# Recognition of a DUF3006 domain by a minibinder

A phenylalanine near the end of the chain was the landmark of this site on a DUF3006 domain-containing protein from Bacillota. It lay on a helix, and the site extended from there across neighboring strands and a loop. All structures were computed, and so was every verdict on whether a swap strengthened, weakened or preserved binding.

Target sequence: MHTGIIDRFENRFAIIEYKDGSTKVMKKTRLPSDAQIGDQLFFHDDHSITIDTMGTAQLKKEIDTLADDLFEE

Starting 92-residue minibinder: MSEISESKISFKEFLKDLEENYKLNEDSKVLIDLEPKKDGIYITFFIFEKGKPIRLQRMVVPPDADLKILIKVLRDSFRINFKVGRVIINVQ

Modelled complex:
Amino acid sequence: MHTGIIDRFENRFAIIEYKDGSTKVMKKTRLPSDAQIGDQLFFHDDHSITIDTMGTAQLKKEIDTLADDLFEE
Amino acid sequence: MSEISESKISFKEFLKDLEENYKLNEDSKVLIDLEPKKDGIYITFFIFEKGKPIRLQRMVVPPDADLKILIKVLRDSFRINFKVGRVIINVQ
């Protein structure tokens, strides 16, 4: 099992960014119907794909903290 | 452009202003120029809606800021907060 984040949609395809910075392209129909840009995904060993809602929320908190550090004087 | 801002605002204030005054979505585009200089890394945000520039914003961060972390934060902030994946970041 590994994770990625939805970067964007292009026509029938989704562009997924993995934690190593690499990207992969897949059909949107492979994703849960409620998946949105910015969602973190689980890629299970059985090839199913689910939304990691807790991981998505944790990523938002991490990014907000990093932004505070970068932009604070 | 409907608005060009040269005033100093925080990054949180900028995102809040975008949220309150614009309806950014997956069709929006953000171009970000990063220019590292001796006294800071200068950031220029260009926000586009339907191919038209709607907002320009400038900011500066300390010169010792980690460029990889800055790029990640900028990309993820727009992706997570506004569902904008079309974020193009150029480093001069």

In the starting model, the binder's Phe11, Ile43, Met59, Val61 and Leu70 surrounded that landmark, the target's Phe71. The binder's second helix ran along the target's helix and reached toward its strands.

## The loop after the second helix

Were the binder to take arginine in place of Lys83, the prediction was an improvement in binding. Lysine had rested against the target's Gln36 and Ile37. Arginine kept those contacts, hydrogen-bonded to Gln36 and the Ile37 backbone, and formed a salt bridge with Asp39. Its broad guanidinium group probably reached partners that a single amine could not. This design became the current lead.

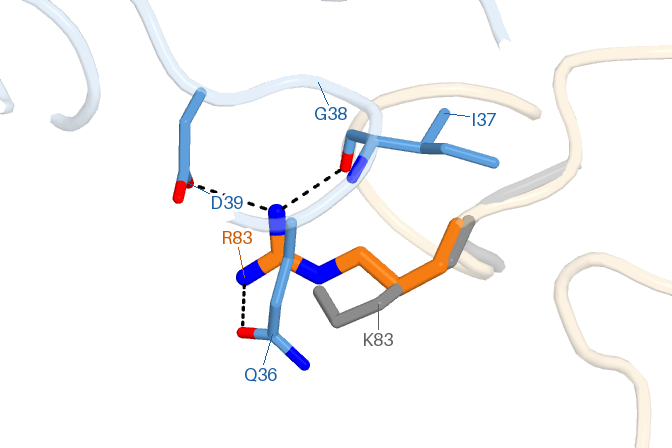
Arginine (orange) in place of binder Lys83 (gray), with target Gln36, Ile37, Gly38 and Asp39 (blue). Each close-up shows one of several predicted models, with close polar atoms joined by dashes; the discussion ignores those that don't recur across predictions.

## The hydrophobic cluster and the second helix

For the design with glutamate in place of Val61 and methionine in place of Arg79, predicted affinity declined sharply. Valine had touched the target's Phe71, while arginine had formed salt bridges with its Asp7 and Glu17. No reliable bound arrangement emerged. Burying a charge or losing the ion pairs could each have been responsible.

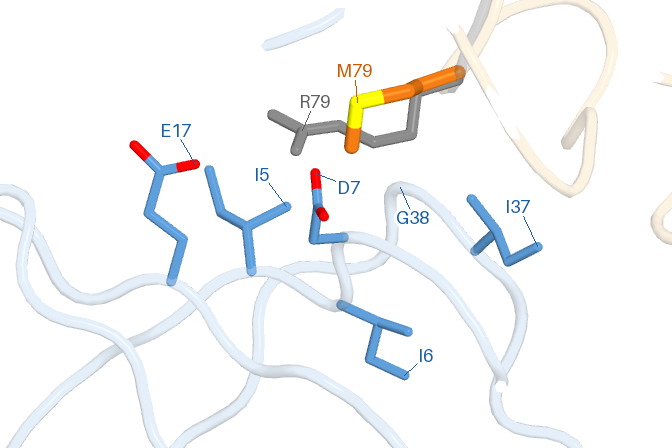
Methionine in place of binder Arg79, with target Ile5, Asp7, Glu17 and Ile37.

Proline in place of Asp76, set against the current lead, was predicted to bind far more weakly. Aspartate had leaned on the target's Ile63, whereas proline found no lasting partner. The binder shifted, and its Met59 left the target's Phe71. Proline lacks a backbone amide hydrogen and probably distorted the second helix.

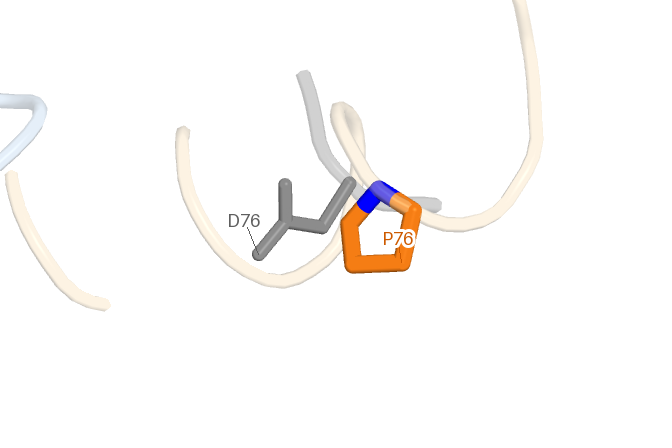
Proline in place of binder Asp76, with the old binder laid onto the new pose and no target residue close enough to draw.

For alanine in place of Leu70, arginine in place of Gly85 and glutamine in place of Arg86, the prediction in brief was much worse. Alanine still touched the target's Leu70 but no longer reached Phe71. In the binder's loop, Arg85 settled against the target's Arg8, bringing like charges together, and Gln86 lost the salt bridge to Glu10. Any of these could have contributed.

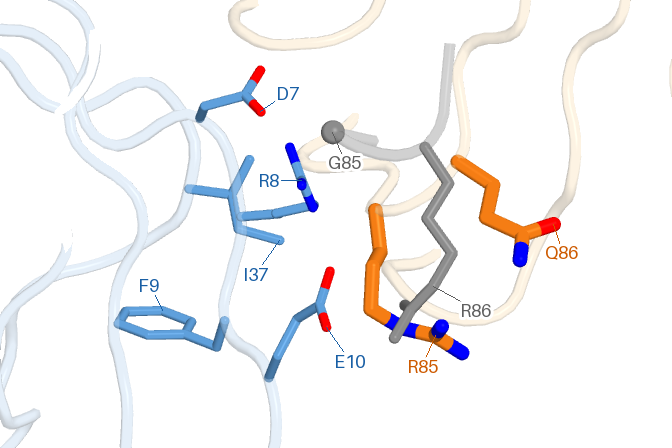
Arginine in place of binder Gly85 and glutamine in place of Arg86, with target Asp7, Arg8, Phe9, Glu10 and Ile37.

Glutamate in place of Val61, methionine in place of Arg79 and lysine in place of Val84 left the binder far weaker by prediction. Val84 had only grazed the target's Ile37. As with the first two swaps alone, no dependable complex was modelled, so little could be learned about the lysine.

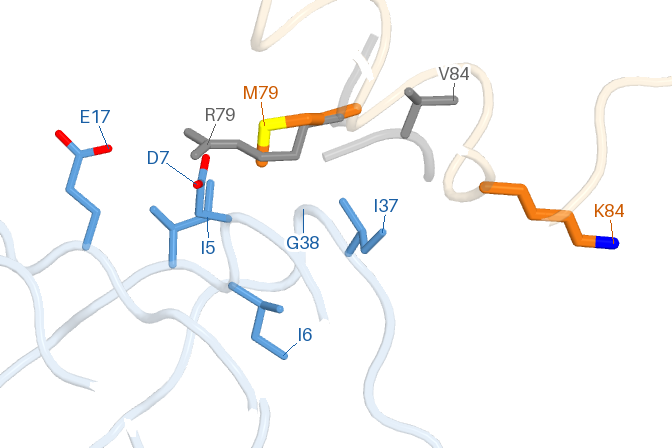
Methionine in place of binder Arg79 and lysine in place of Val84, with target Asp7, Glu17, Ile37 and Gly38.

As long as it carried lysine in place of Val61, tyrosine in place of Val73 and phenylalanine in place of Arg86, the binder was expected to fall far short of the current lead. Its placement became uncertain. Val73 had fitted against the target's Leu66, Ala67 and Leu70, where tyrosine may have been too large. The design also put a charge beside the target's Phe71 and removed the partner of Glu10, so the cause remained open.

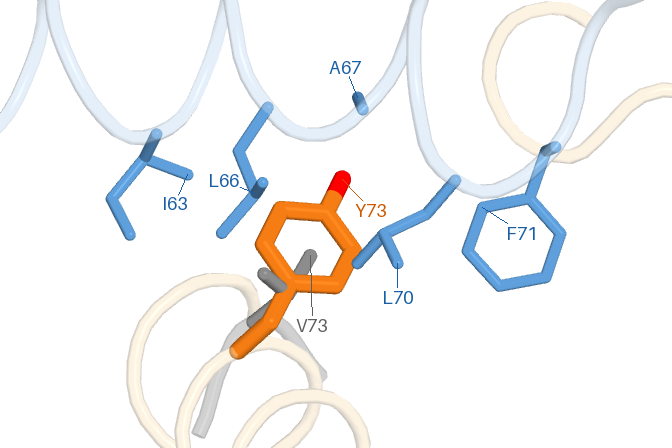
Tyrosine in place of binder Val73, with target Ile63, Leu66, Ala67, Leu70 and Phe71.

With glutamate in place of Lys68, glutamate in place of Ile69 and lysine in place of Asp76, the predicted result was improved binding. Binder position 68 made no persistent contact either way. Glu69 kept the target's Leu70 but lost Leu66, and Lys76 lay against Ile63 as aspartate had. The binder's Asn81 gained a hydrogen bond to the target's Asp64, although its Arg83 lost the bond to Gln36 and its Arg86 the bridge to Glu10. Lysine may have suited the acidic target better, but no swap was isolated. All three passed into the new lead.

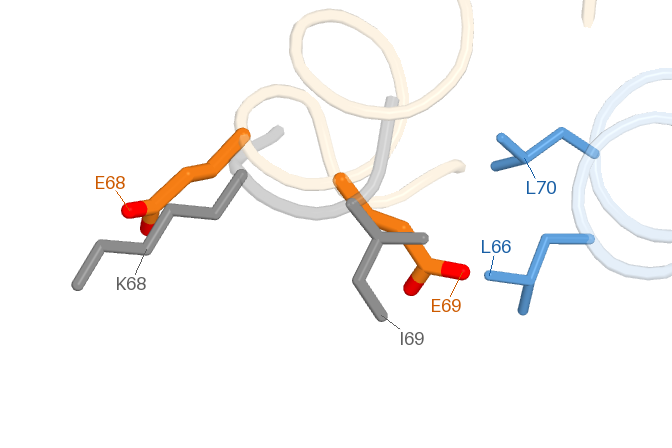
Glutamates in place of binder Ile69 and Lys68, with target Leu66 and Leu70.

For the variant with valine in place of Glu69 and glutamine in place of Arg79, predicted affinity held about steady. Valine only brushed the target's Leu66 and Leu70. Glutamine exchanged arginine's salt bridges for hydrogen bonds to the side chain and backbone of the target's Asp7, while the binder's Lys76 picked up Glu17. These substitute contacts may have compensated. The current lead was retained.

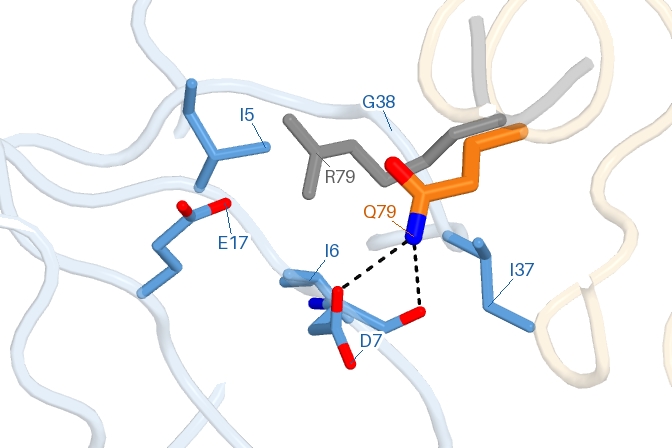
Glutamine in place of binder Arg79, with target Ile5, Asp7, Glu17 and Ile37.

## The packing sites at Gly38 and Phe71

Phenylalanine in place of Ile80, compared with the current lead, was far weaker in prediction. Isoleucine had sat against the target's Gly38 and Lys60. The ring kept both and added Leu59 and Ile63, but the binder's Arg75 lost a salt bridge to the target's Asp7. Despite the wider contact, the rigid ring may have crowded the space between the target's loop and helix.

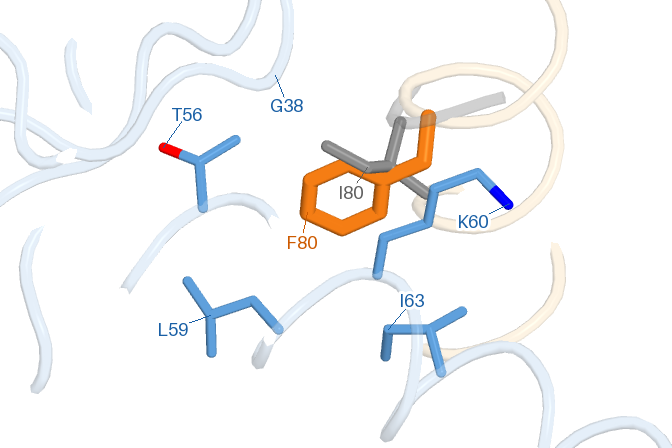
Phenylalanine in place of binder Ile80, with target Gly38, Thr56, Leu59, Lys60 and Ile63.

The computed verdict on glutamate in place of Met59 was, in short, much worse. Methionine, on a binder strand, had packed against the target's Phe71, which glutamate scarcely reached. The binder's Ser10, Phe11 and Lys12 also let go of the target's terminal Glu73. A carboxylate probably made a poor neighbor for both the ring and the acidic tail.

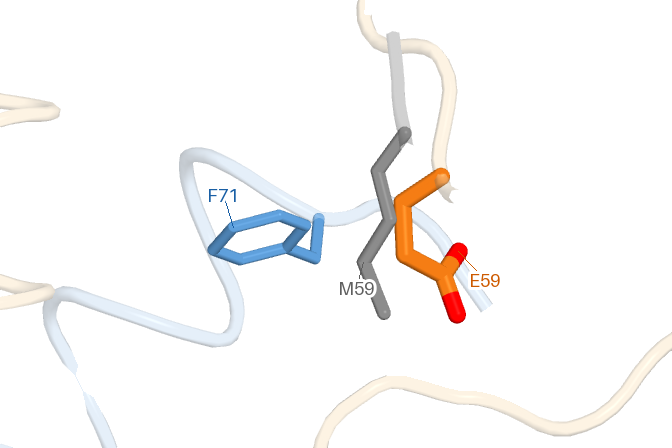
Glutamate in place of binder Met59, with target Phe71.

Asparagine in place of Ile80 left the binder weaker, according to the prediction. The amide hydrogen-bonded to the backbone of the target's Gly38 and touched Ile63, but isoleucine's packing against Gly38 and Lys60 was gone. The new bond apparently did not repay the loss of a nonpolar fit.

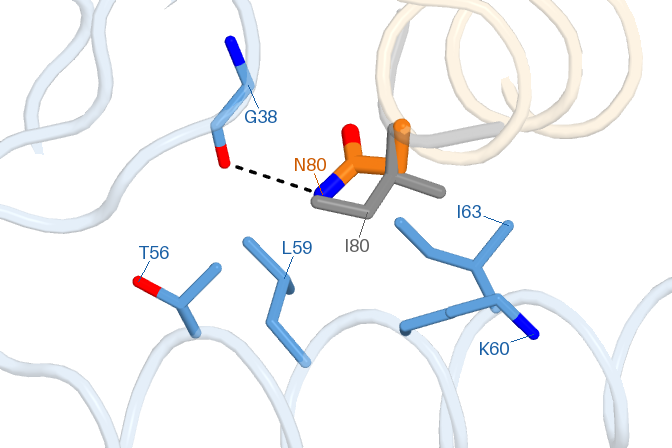
Asparagine in place of binder Ile80, with target Gly38, Thr56, Leu59, Lys60 and Ile63.

So long as it had isoleucine in place of Met59, the binder was expected to track the current lead closely. Isoleucine preserved the packing on the target's Phe71, although the Leu70 side chains of binder and target parted. Taken with the glutamate design, this suggested that hydrophobic character mattered more here than exact shape. Methionine stayed.

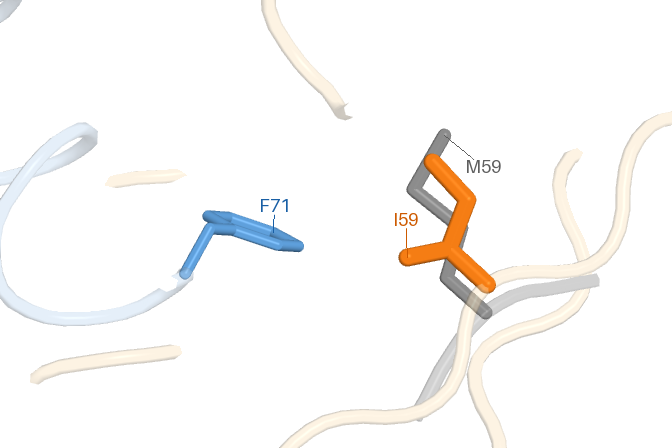
Isoleucine in place of binder Met59, with target Phe71.

## The interface rim and the acidic strands

Were the binder to revert to lysine in place of Glu68, isoleucine in place of Glu69 and lysine in place of Arg83, a large loss of binding was predicted. Lys68 had no regular partner, and Ile69 hardly met the target's Leu70. Lys83 lost arginine's bonds to the target's Ile37 backbone and Asp39, and the binder's Asn81 released Asp64. The loss fitted the earlier benefit of Arg83, though the other swaps may have shared in it. Lys76, still present, was evidently not enough by itself.

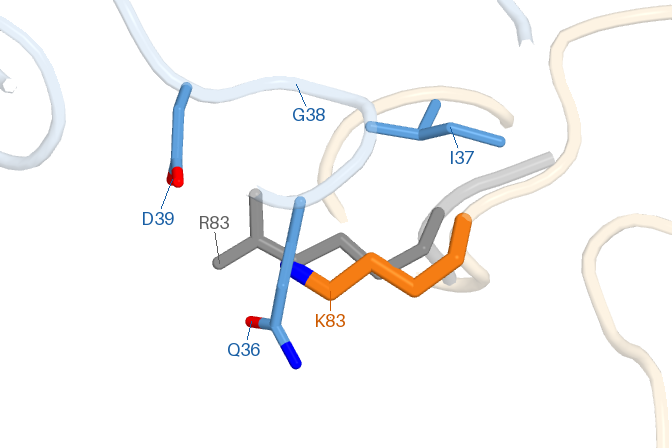
Lysine in place of binder Arg83, with target Gln36, Ile37, Gly38 and Asp39.

For the design with aspartate in place of Glu26 and lysine in place of Glu69, predicted affinity improved. In a binder loop, the shorter aspartate kept the target's Ile37 but gave up Phe9. Lysine lay against the target's Leu70 as glutamate had, and the binder's Ile80 gained contact with Ile63. These small changes did not clearly explain the gain, though a more positive binder may have complemented the acidic target. Both swaps were carried forward.

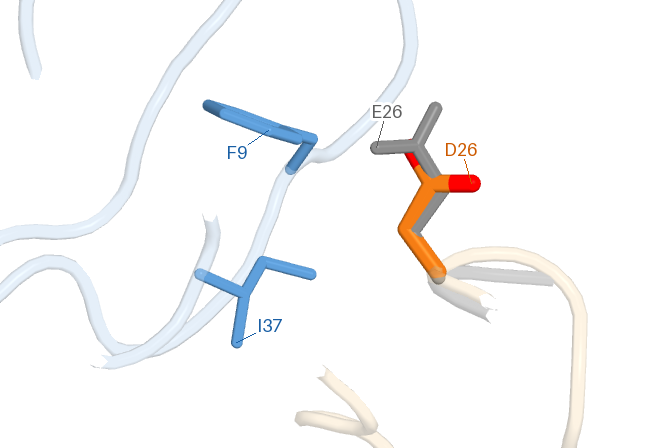
Aspartate in place of binder Glu26, with target Phe9 and Ile37.

Tryptophan in place of Arg79, set against this new lead, was predicted to be far weaker. Arginine had lain across the target's Ile37 and Gly38 and paired with Asp7 and Glu17. With tryptophan, no trustworthy complex was found. The bulky indole probably could neither fit nor satisfy the carboxylates, whereas slender, polar glutamine had been tolerated in an earlier pair of swaps.

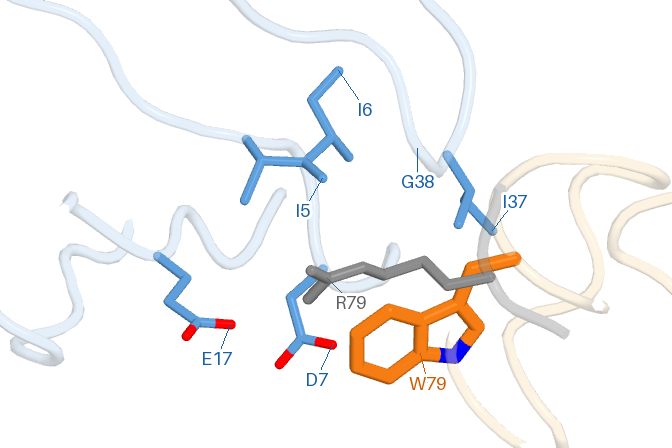
Tryptophan in place of binder Arg79, with target Ile5, Asp7, Glu17, Ile37 and Gly38.

Summed up briefly, glutamate in place of Asp26 with phenylalanine in place of Ile80 was predicted to be much worse. Glutamate only skimmed the target's Phe9 and Ile37, and the ring again added Leu59 to isoleucine's contacts. Phenylalanine had already been costly alone, making it the likelier cause.

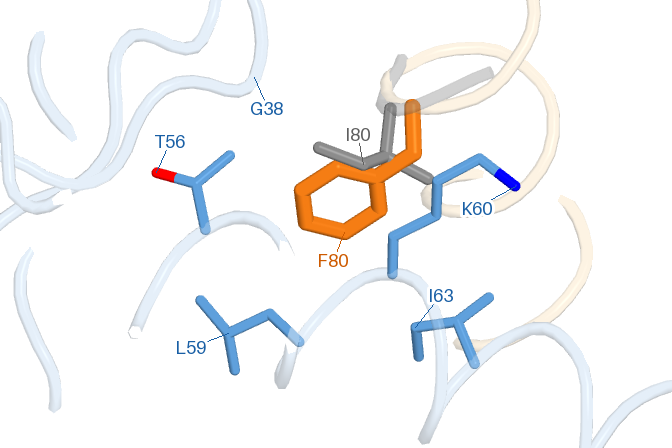
Phenylalanine in place of binder Ile80, with target Gly38, Thr56, Leu59, Lys60 and Ile63.

## The interface as a whole

The best design carried Asp26, Glu68, Lys69, Lys76 and Arg83. It was predicted to bind far better than the starting binder, with a confidently modelled interface.

Final sequence: MSEISESKISFKEFLKDLEENYKLNDDSKVLIDLEPKKDGIYITFFIFEKGKPIRLQRMVVPPDADLEKLIKVLRKSFRINFRVGRVIINVQ

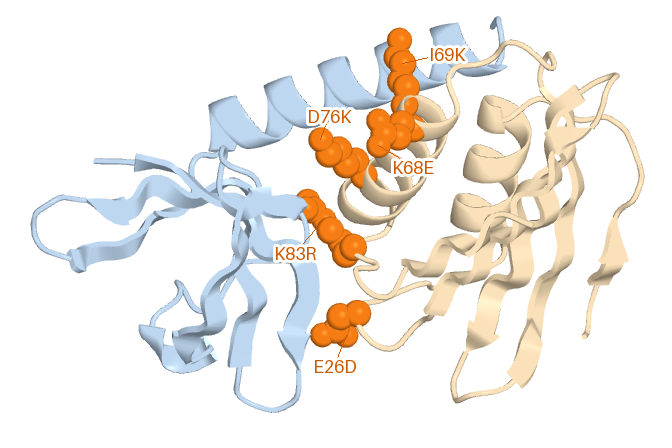
The final complex, with the target pale blue, the binder pale orange and the side chains that differ from the start as orange spheres.

The predictions favored a nonpolar enclosure for the target's Phe71, built from binder Phe11, Ile43, Val61, Leu70, Leu74 and methionine or isoleucine at 59. Along the target's helix, they favored keeping binder Val73 compact and position 80 aliphatic, since isoleucine outperformed both an aromatic ring and an amide.

The target's acidic groups were best met by cations or hydrogen-bond donors. Binder Arg75 and Arg79 paired with Asp7 and Glu17, Lys12 with Asp68, and Asn81 with Asp64. Arg83, which engaged Asp39 and the Ile37 backbone, was the only gain traced to a single swap. The other retained swaps were favored only in combination.

The predictions argued against proline within the second helix, aromatic bulk at binder positions 79 and 80, and a charge beside the target's Phe71, shown directly at position 59 and only in combined swaps at 61.